# Side-chain choices in a minibinder for an archaeal PRC-barrel protein

This site on an archaeal PRC-barrel domain-containing protein mixes hydrophobic side chains with acidic ones across strands, helices and loops. A binder has to cover the oily surface while leaving each polar group with either water or a new partner. The structures and binding effects described here all come from computation, and none has been measured.

Target sequence: MVLLSDMYGKQIISNEGKRIGTVEDLIIDFEEGKIASMLTVKIDSLIRSDHTAQLLKKNSVSYDRVKNVSETVIVGASEAKR

Starting minibinder, 69 residues: MNEMQKFIKQAFKEVRKEFPNLKKRKLSLLKGRGLALEDSKKSGASKKEIAEFAKKISKRVDELEKEAQ

Structure prediction before any mutation:
């Protein structure tokens, strides 16, 4: 069983072995009550504007891409267009 | 993985009742202790309310995970 707290610090690796980044934070979908994305950068404790939204967009990996979670997080191809 | 998401869903259902102004928002959780909200302007909630909510969610998830072990 992987605990929520255990997600932090895991490396994110693609199917092809490419290092995507490290899980620095998680975005929770409020309506669904589940993980929506993994962030590869630390985010401030305050939300001020669209700057934060852009930062999140550039430095996030959708949780829909996750194929396996163990010592590392294995992700598939982007789901954005497919 | 499903079990972690089940704990998040349960924690959310329990805690959101205390925060009626928080709707249709995504939160960041920094190891369950920190937070950021994608767009607080749309919710009408204060940054303080959002921080409090995320802390309670993180705490409740942690409790549920301990109970499952």

Each step is compared with the reference, the best design up to that point, which is at first the starting sequence.

## Step 1: L22→V and K31→M

Binder L22 and K31 lie in loops, and their contacts are unknown because the starting design has no reliable placement on the target. With a smaller side chain at one and an uncharged one at the other, predicted affinity falls. The variant's placement is also uncertain, so no contact explains the result.

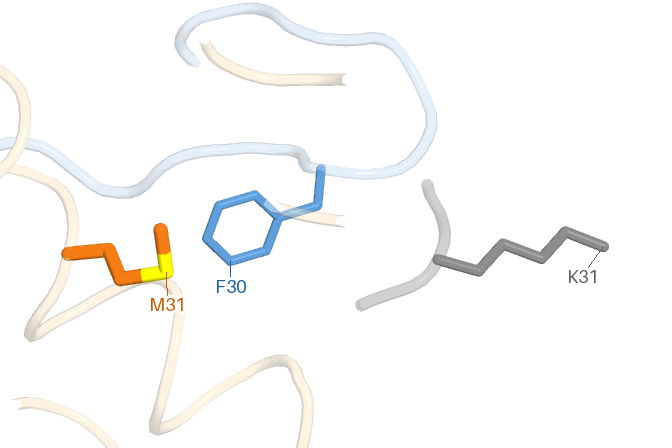
Binder K31→M near target F30, with the old binder laid onto the new pose, the old side chain gray, the new one orange and target residues blue. Only one of the repeated predictions is pictured each time, with dashes for its possible hydrogen bonds; the text follows the consensus of the predictions, so the two can differ.

## Step 2: G32→K and E38→L

Binder loop residue G32 gains a long cationic side chain, and E38 in the second strand loses its charge. Neither has known contacts. The predicted effect is negative, and the binding mode remains unresolved. Losing glycine's flexibility could matter, but the mutations are not tested separately.

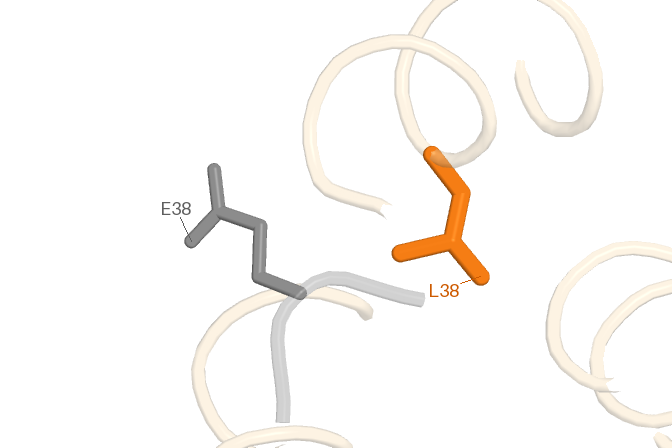
Binder E38→L, with the old binder laid onto the new pose and no target residue near enough to draw.

## Step 3: L27→E

An acid replaces L27 in the binder's first strand, whose partners are still undefined. This is expected to reduce affinity. Without a dependable model of the complex, the cause stays open.

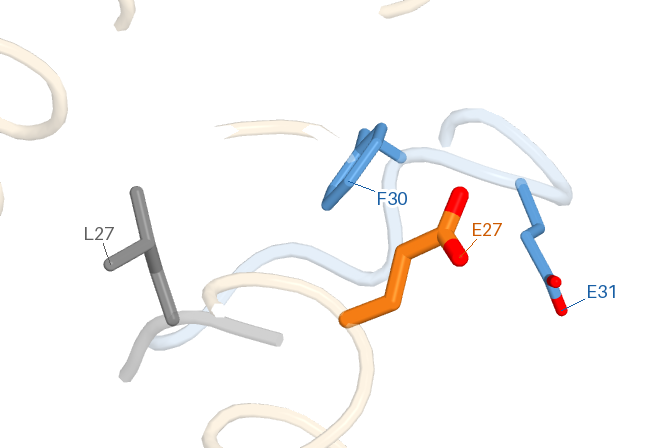
Binder L27→E near target F30 and E31, with the old binder superposed on the new pose.

## Step 4: K26→M and K31→S

Binder K26 in the first strand and K31 in the following loop, neither with assignable contacts, become neutral. Predicted affinity is about the same, and the starting design remains the reference. Binder M26 rests against target F30 with no evident benefit, while binder S31 finds no lasting partner.

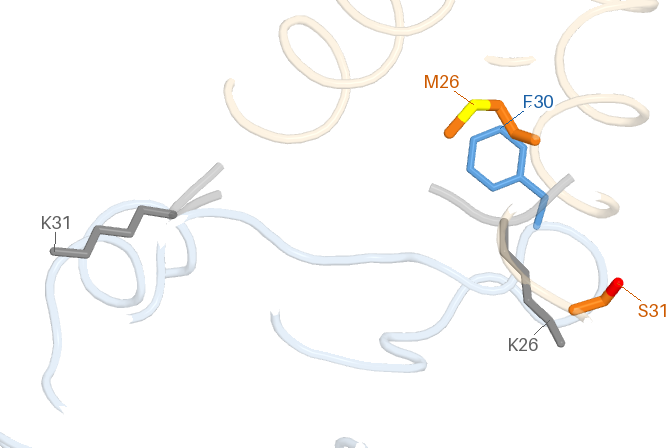
Binder K26→M and K31→S with target F30, the old binder superposed on the new pose.

## Step 5: M4→D and L30→P

Binder M4 in the first helix becomes acidic and loop residue L30 becomes proline, again from an unplaced reference. The variant is expected to be a weaker binder, and it cannot be placed reliably either. Lost hydrophobic surface or proline's lack of a backbone NH could contribute.

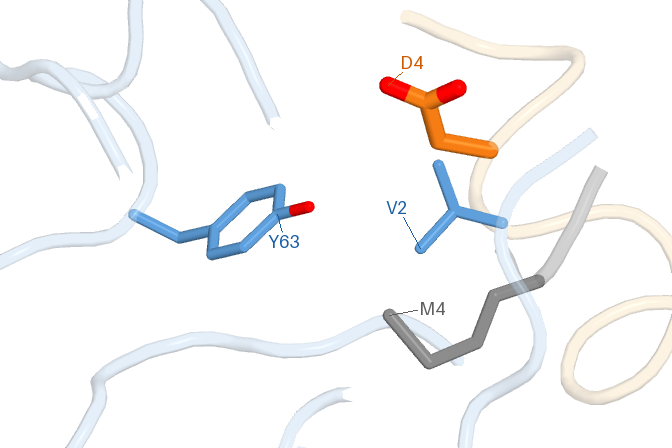
Binder M4→D near target V2 and Y63, with the old binder laid onto the new pose.

## Step 6: I8→V

I8 in the binder's first helix, with no established contacts, is shortened by one carbon. Predicted affinity rises sharply, and this variant becomes the reference. Binder V8 sits against target K34 and I35. Since both side chains are hydrophobic and β-branched, size is the likely cause: valine may let the helix settle where isoleucine crowds it.

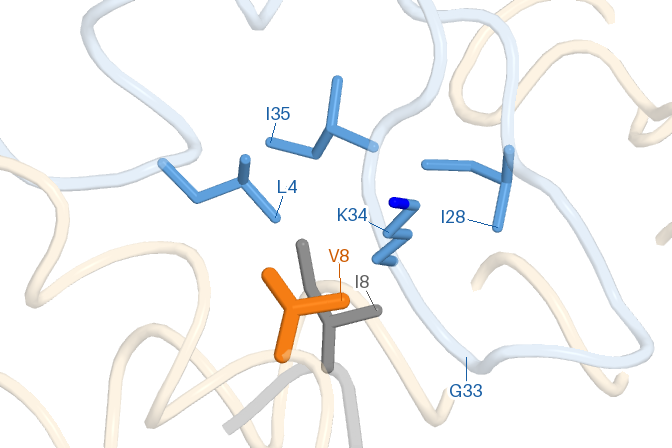
Binder I8→V among target L4, I28, G33, K34 and I35.

## Step 7: I57→L and E65→Q

In the binder's second helix, I57 has no persistent partner, while E65 lies against target M1 and L3 and hydrogen-bonds to the backbone of target L4. The modelled interface improves, and both mutations are kept.

Binder L57 grazes target I28. Binder Q65 retains the glutamate's contacts and adds a hydrogen bond to the backbone of target V2, plausibly because an amide can donate as well as accept. Either mutation could be responsible, particularly as contacts also shift at binder M4, K9 and D62.

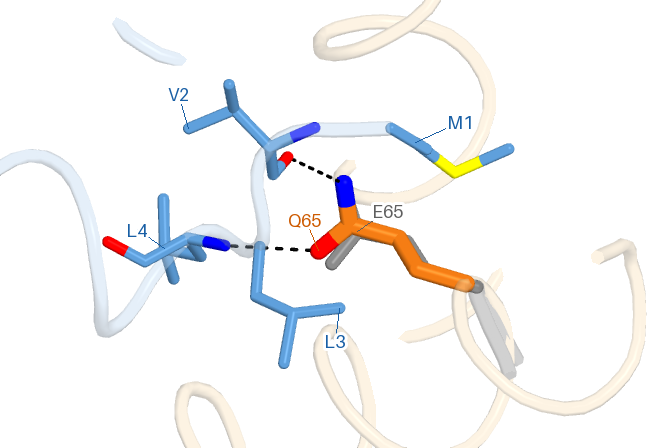
Binder E65→Q beside target M1, V2, L3 and L4.

## Step 8: M1→S

The binder's first residue, which makes no consistent contact, becomes small and polar. The predicted effect is positive, and the mutation carries forward. Serine has no steady partner here either, so direct contact does not explain the gain. Elsewhere, the backbone of binder G32 bonds to target D25 and binder L57 settles onto target I28, while binder R25 loses its backbone bond to target F30.

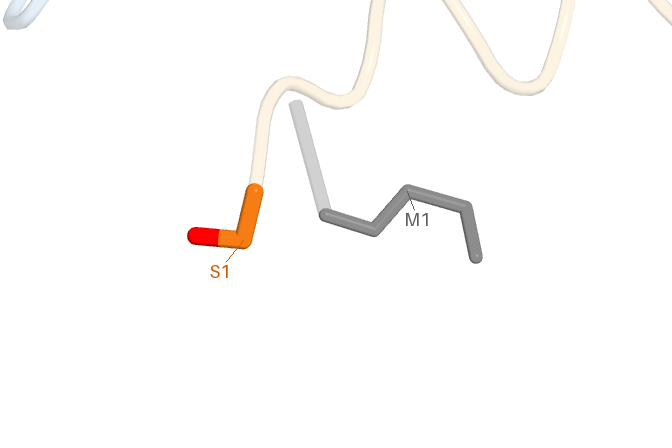
Binder M1→S, with no target residue close enough to show.

## Step 9: R25→I, L30→K and K31→Q

Among these binder loop residues, R25 touches target F30, and K31 touches target Y8. Binder L30 contacts target L4, L26 and I28 and pairs with the L26 backbone. The backbones of binder L30 and K31 also bond to target D25. Together the mutations are expected to enhance affinity, and all enter the reference.

Binder I25 keeps target F30 and adds a backbone bond to it. Binder K30 turns toward target Y8 and D25, binder Q31 meets target I43, and the bonds to D25 persist. Backbone pairing with target I28 passes from binder S28 to L27. The strand appears to shift register, and no single mutation can take the credit.

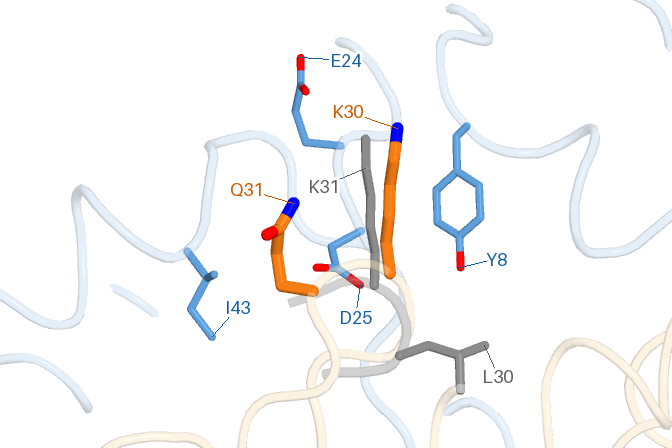
Binder L30→K and K31→Q with target Y8, E24, D25 and I43, the old binder laid onto the new pose.

## Step 10: I25→D

Binder I25, which meets target F30 through both side chain and backbone, becomes an acid. Predicted affinity hardly moves, so isoleucine stays. Aspartate keeps only the backbone bond, but binder R16 now reaches target F30 and binder K26 forms a salt bridge with target D29, which may compensate.

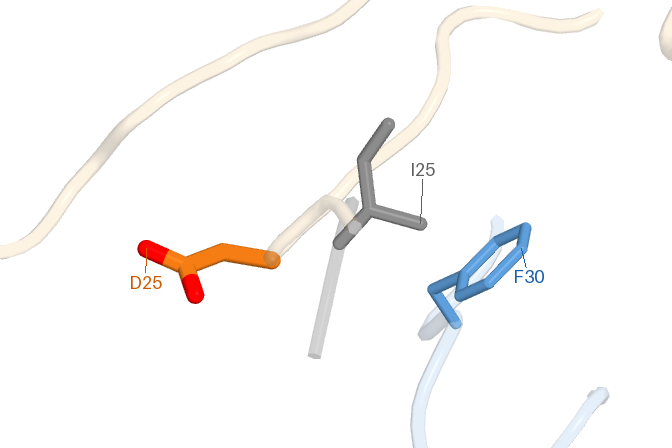
Binder I25→D next to target F30.

## Step 11: K30→V, A36→S and Q65→L

Binder K30 lies against target Y8 and D25, binder A36 in the second strand has no regular partner, and binder Q65 bonds to the backbone of target V2 and L4. The modelled interface deteriorates, and the set is dropped.

Binder V30 touches target D25 and I43, and binder S36 remains unengaged. Binder L65 still covers target M1 and L3 but cannot make the amide's hydrogen bonds. That loss is a plausible cause, though it is not isolated.

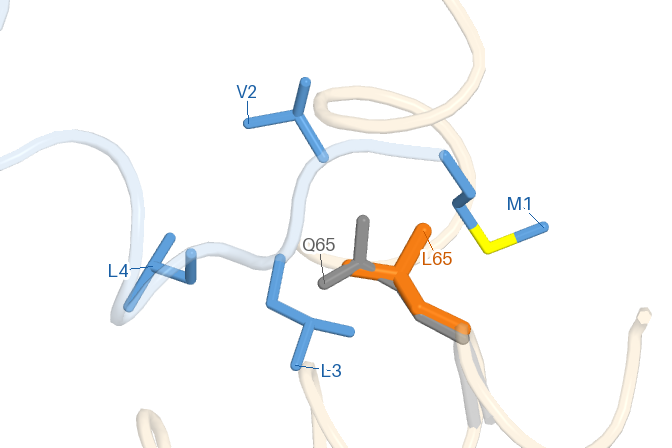
Binder Q65→L beside target M1, V2, L3 and L4.

## Step 12: R33→K

Lysine replaces binder loop residue R33, which forms a salt bridge with target D44. The predicted effect is neutral, and the reference stands. Lysine makes the same bridge, suggesting that either cation serves.

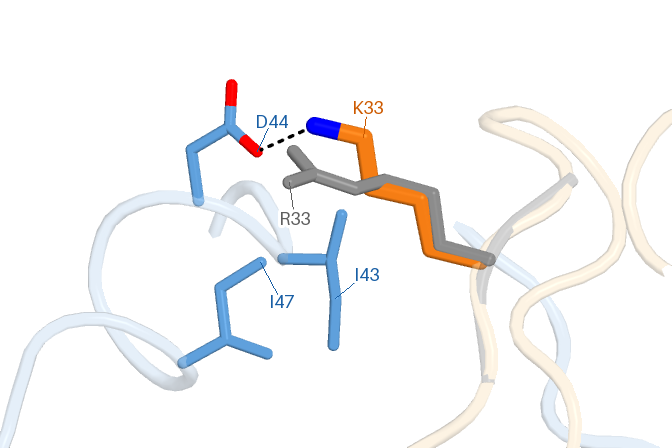
Binder R33→K near target I43, D44 and I47.

## Step 13: Q5→N and L22→E

Q5 in the binder's first helix touches target K34, I35 and Y63 and bonds to the I35 backbone, while binder L22 leans on target F30. Expected affinity is essentially unchanged, and neither mutation is kept. The shorter binder N5 loses target Y63 but preserves the hydrogen bond, and binder E22 leaves the interface. A salt bridge between binder K26 and target D29 may offset these losses.

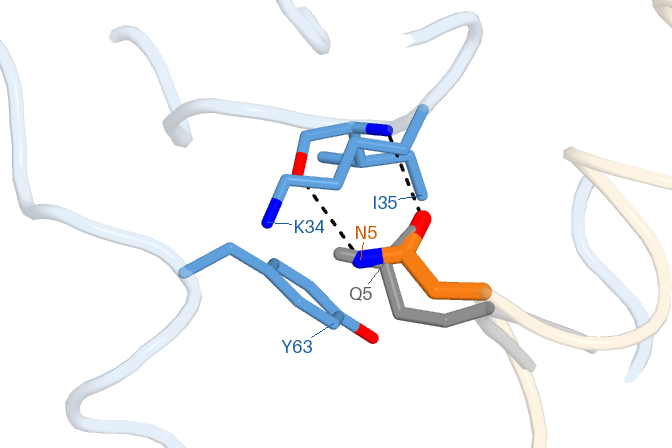
Binder Q5→N with target K34, I35 and Y63.

## Step 14: L35→F and A36→S

Binder loop residue L35, lying against target I27, I43 and L56, becomes aromatic, and its unengaged neighbour A36 gains a hydroxyl. The modelled interface is about as good as before, leaving the reference in place. Phenylalanine meets the same partners and serine finds none, so the extra bulk appears tolerated without being useful.

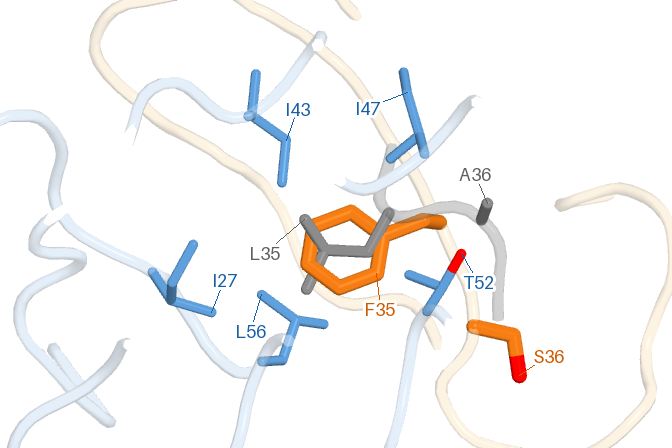
Binder L35→F and A36→S with target I27, I43, I47, T52 and L56.

## Step 15: S28→I and K30→L

S28 in the binder's first strand touches target I43, and binder K30 touches target Y8 and D25. With both made hydrophobic, predicted affinity rises, and the pair is adopted.

Binder I28 pairs with the backbone of target I28 and leans on target F30. The restored binder L30 pairs with the backbone of target L26 and contacts target L26 and I28. The backbone bond to target F30 moves from binder I25 back to K26. The earlier register thus seems to return, perhaps better supported by isoleucine's preference for strands, although the two contributions cannot be separated.

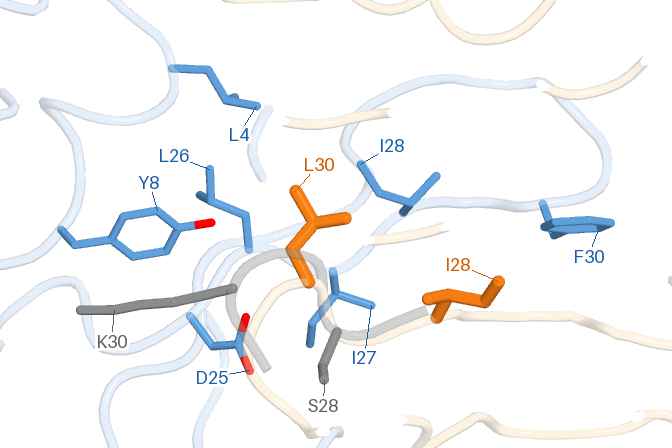
Binder K30→L and S28→I along target D25, L26, I27, I28 and F30, with target L4 and Y8 also drawn.

## Step 16: S1→M and L30→R

In this reference, binder S1 touches target V66 and bonds to its backbone, while binder L30 covers target L26 and I28. The variant is expected to be a much weaker binder and is set aside.

Binder M1 loses target V66. Binder R30 swings toward target D25 and I43 and forms a salt bridge with target D44, while binder K26 and I28 lose their backbone pairing. The bridge apparently cannot make up for these losses. Step 8 suggests that restoring methionine carries part of the cost.

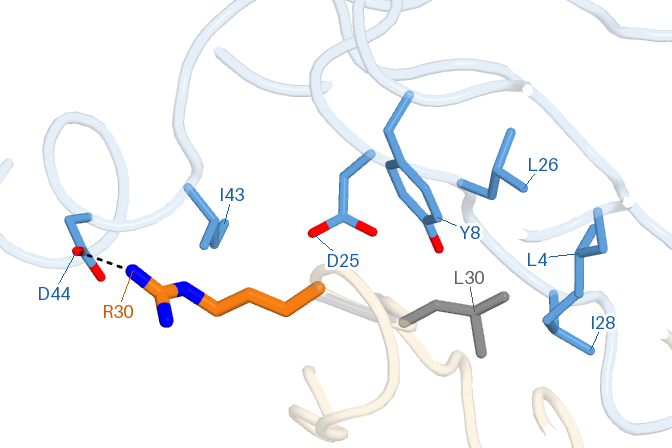
Binder L30→R amid target L4, Y8, D25, L26, I28, I43 and D44.

## Step 17: L30→N and Q69→I

Binder L30, seated on target L26 and I28, becomes an amide. The binder's terminal Q69, which touches target M1 and bonds to its backbone, becomes hydrophobic. Predicted affinity falls steeply, and neither mutation is retained.

Binder N30 keeps only its backbone bond to target D25, and binder I69 touches target M1 without a hydrogen bond. Binder K26 also loses its pairing with target F30. Leucine may anchor this strand arrangement, though the terminal mutation could share the blame.

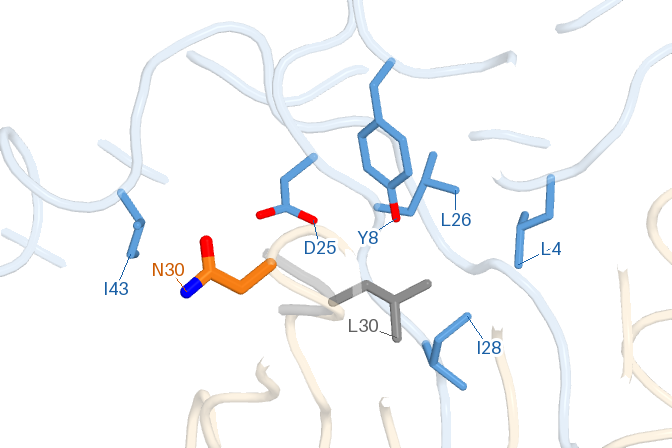
Binder L30→N amid target L4, Y8, D25, L26, I28 and I43.

## The resulting design

The best design comes from step 15 and is predicted to bind far more strongly than the start. It carries M1→S, I8→V, R25→I, S28→I, K31→Q, I57→L and E65→Q.

Final sequence: SNEMQKFVKQAFKEVRKEFPNLKKIKLILLQGRGLALEDSKKSGASKKEIAEFAKKLSKRVDELQKEAQ

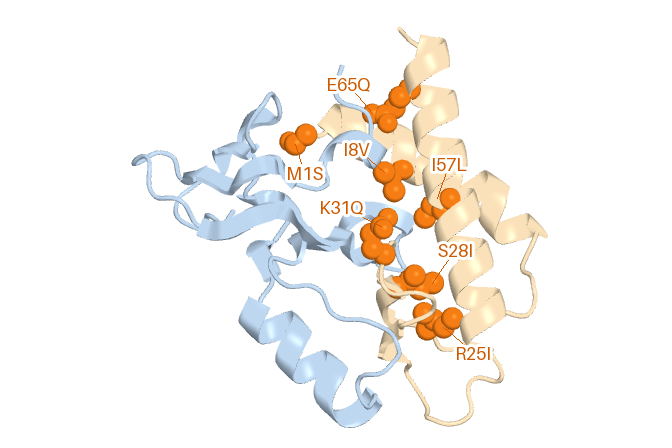
The whole final complex, with the target pale blue, the binder pale orange and side chains that differ from the start as orange spheres.

## What this target wants from a binder

The predictions favor a binder strand that pairs with the target's backbone and covers the adjacent hydrophobic surface. Binder K26, I28 and L30 pair with target F30, I28 and L26 respectively, and the backbone of binder residues 30 to 32 bonds to target D25. Isoleucine at binder position 28 with leucine at 30 is the preferred combination. Lysine at 30 appears in one improved design with a different register, but every variant with proline, valine, arginine or asparagine there fares worse, always alongside other mutations.

In the binder's helices, valine at position 8, against target K34 and I35, gives the largest predicted gain from a single mutation. Binder F12, F53 and L57 supply hydrophobic cover around target I28 and F30. The target's N-terminal backbone appears to suit hydrogen-bonding side chains, provided by binder D62, Q65 and Q69. Serine is preferred to methionine at binder position 1.

The models leave some freedom at binder positions 5, 22, 25, 33, 35 and 36. They argue against isoleucine at 8 and glutamate at 27 and, less directly, against aliphatic replacements for the amides at 65 and 69 or trading strand pairing for a salt bridge.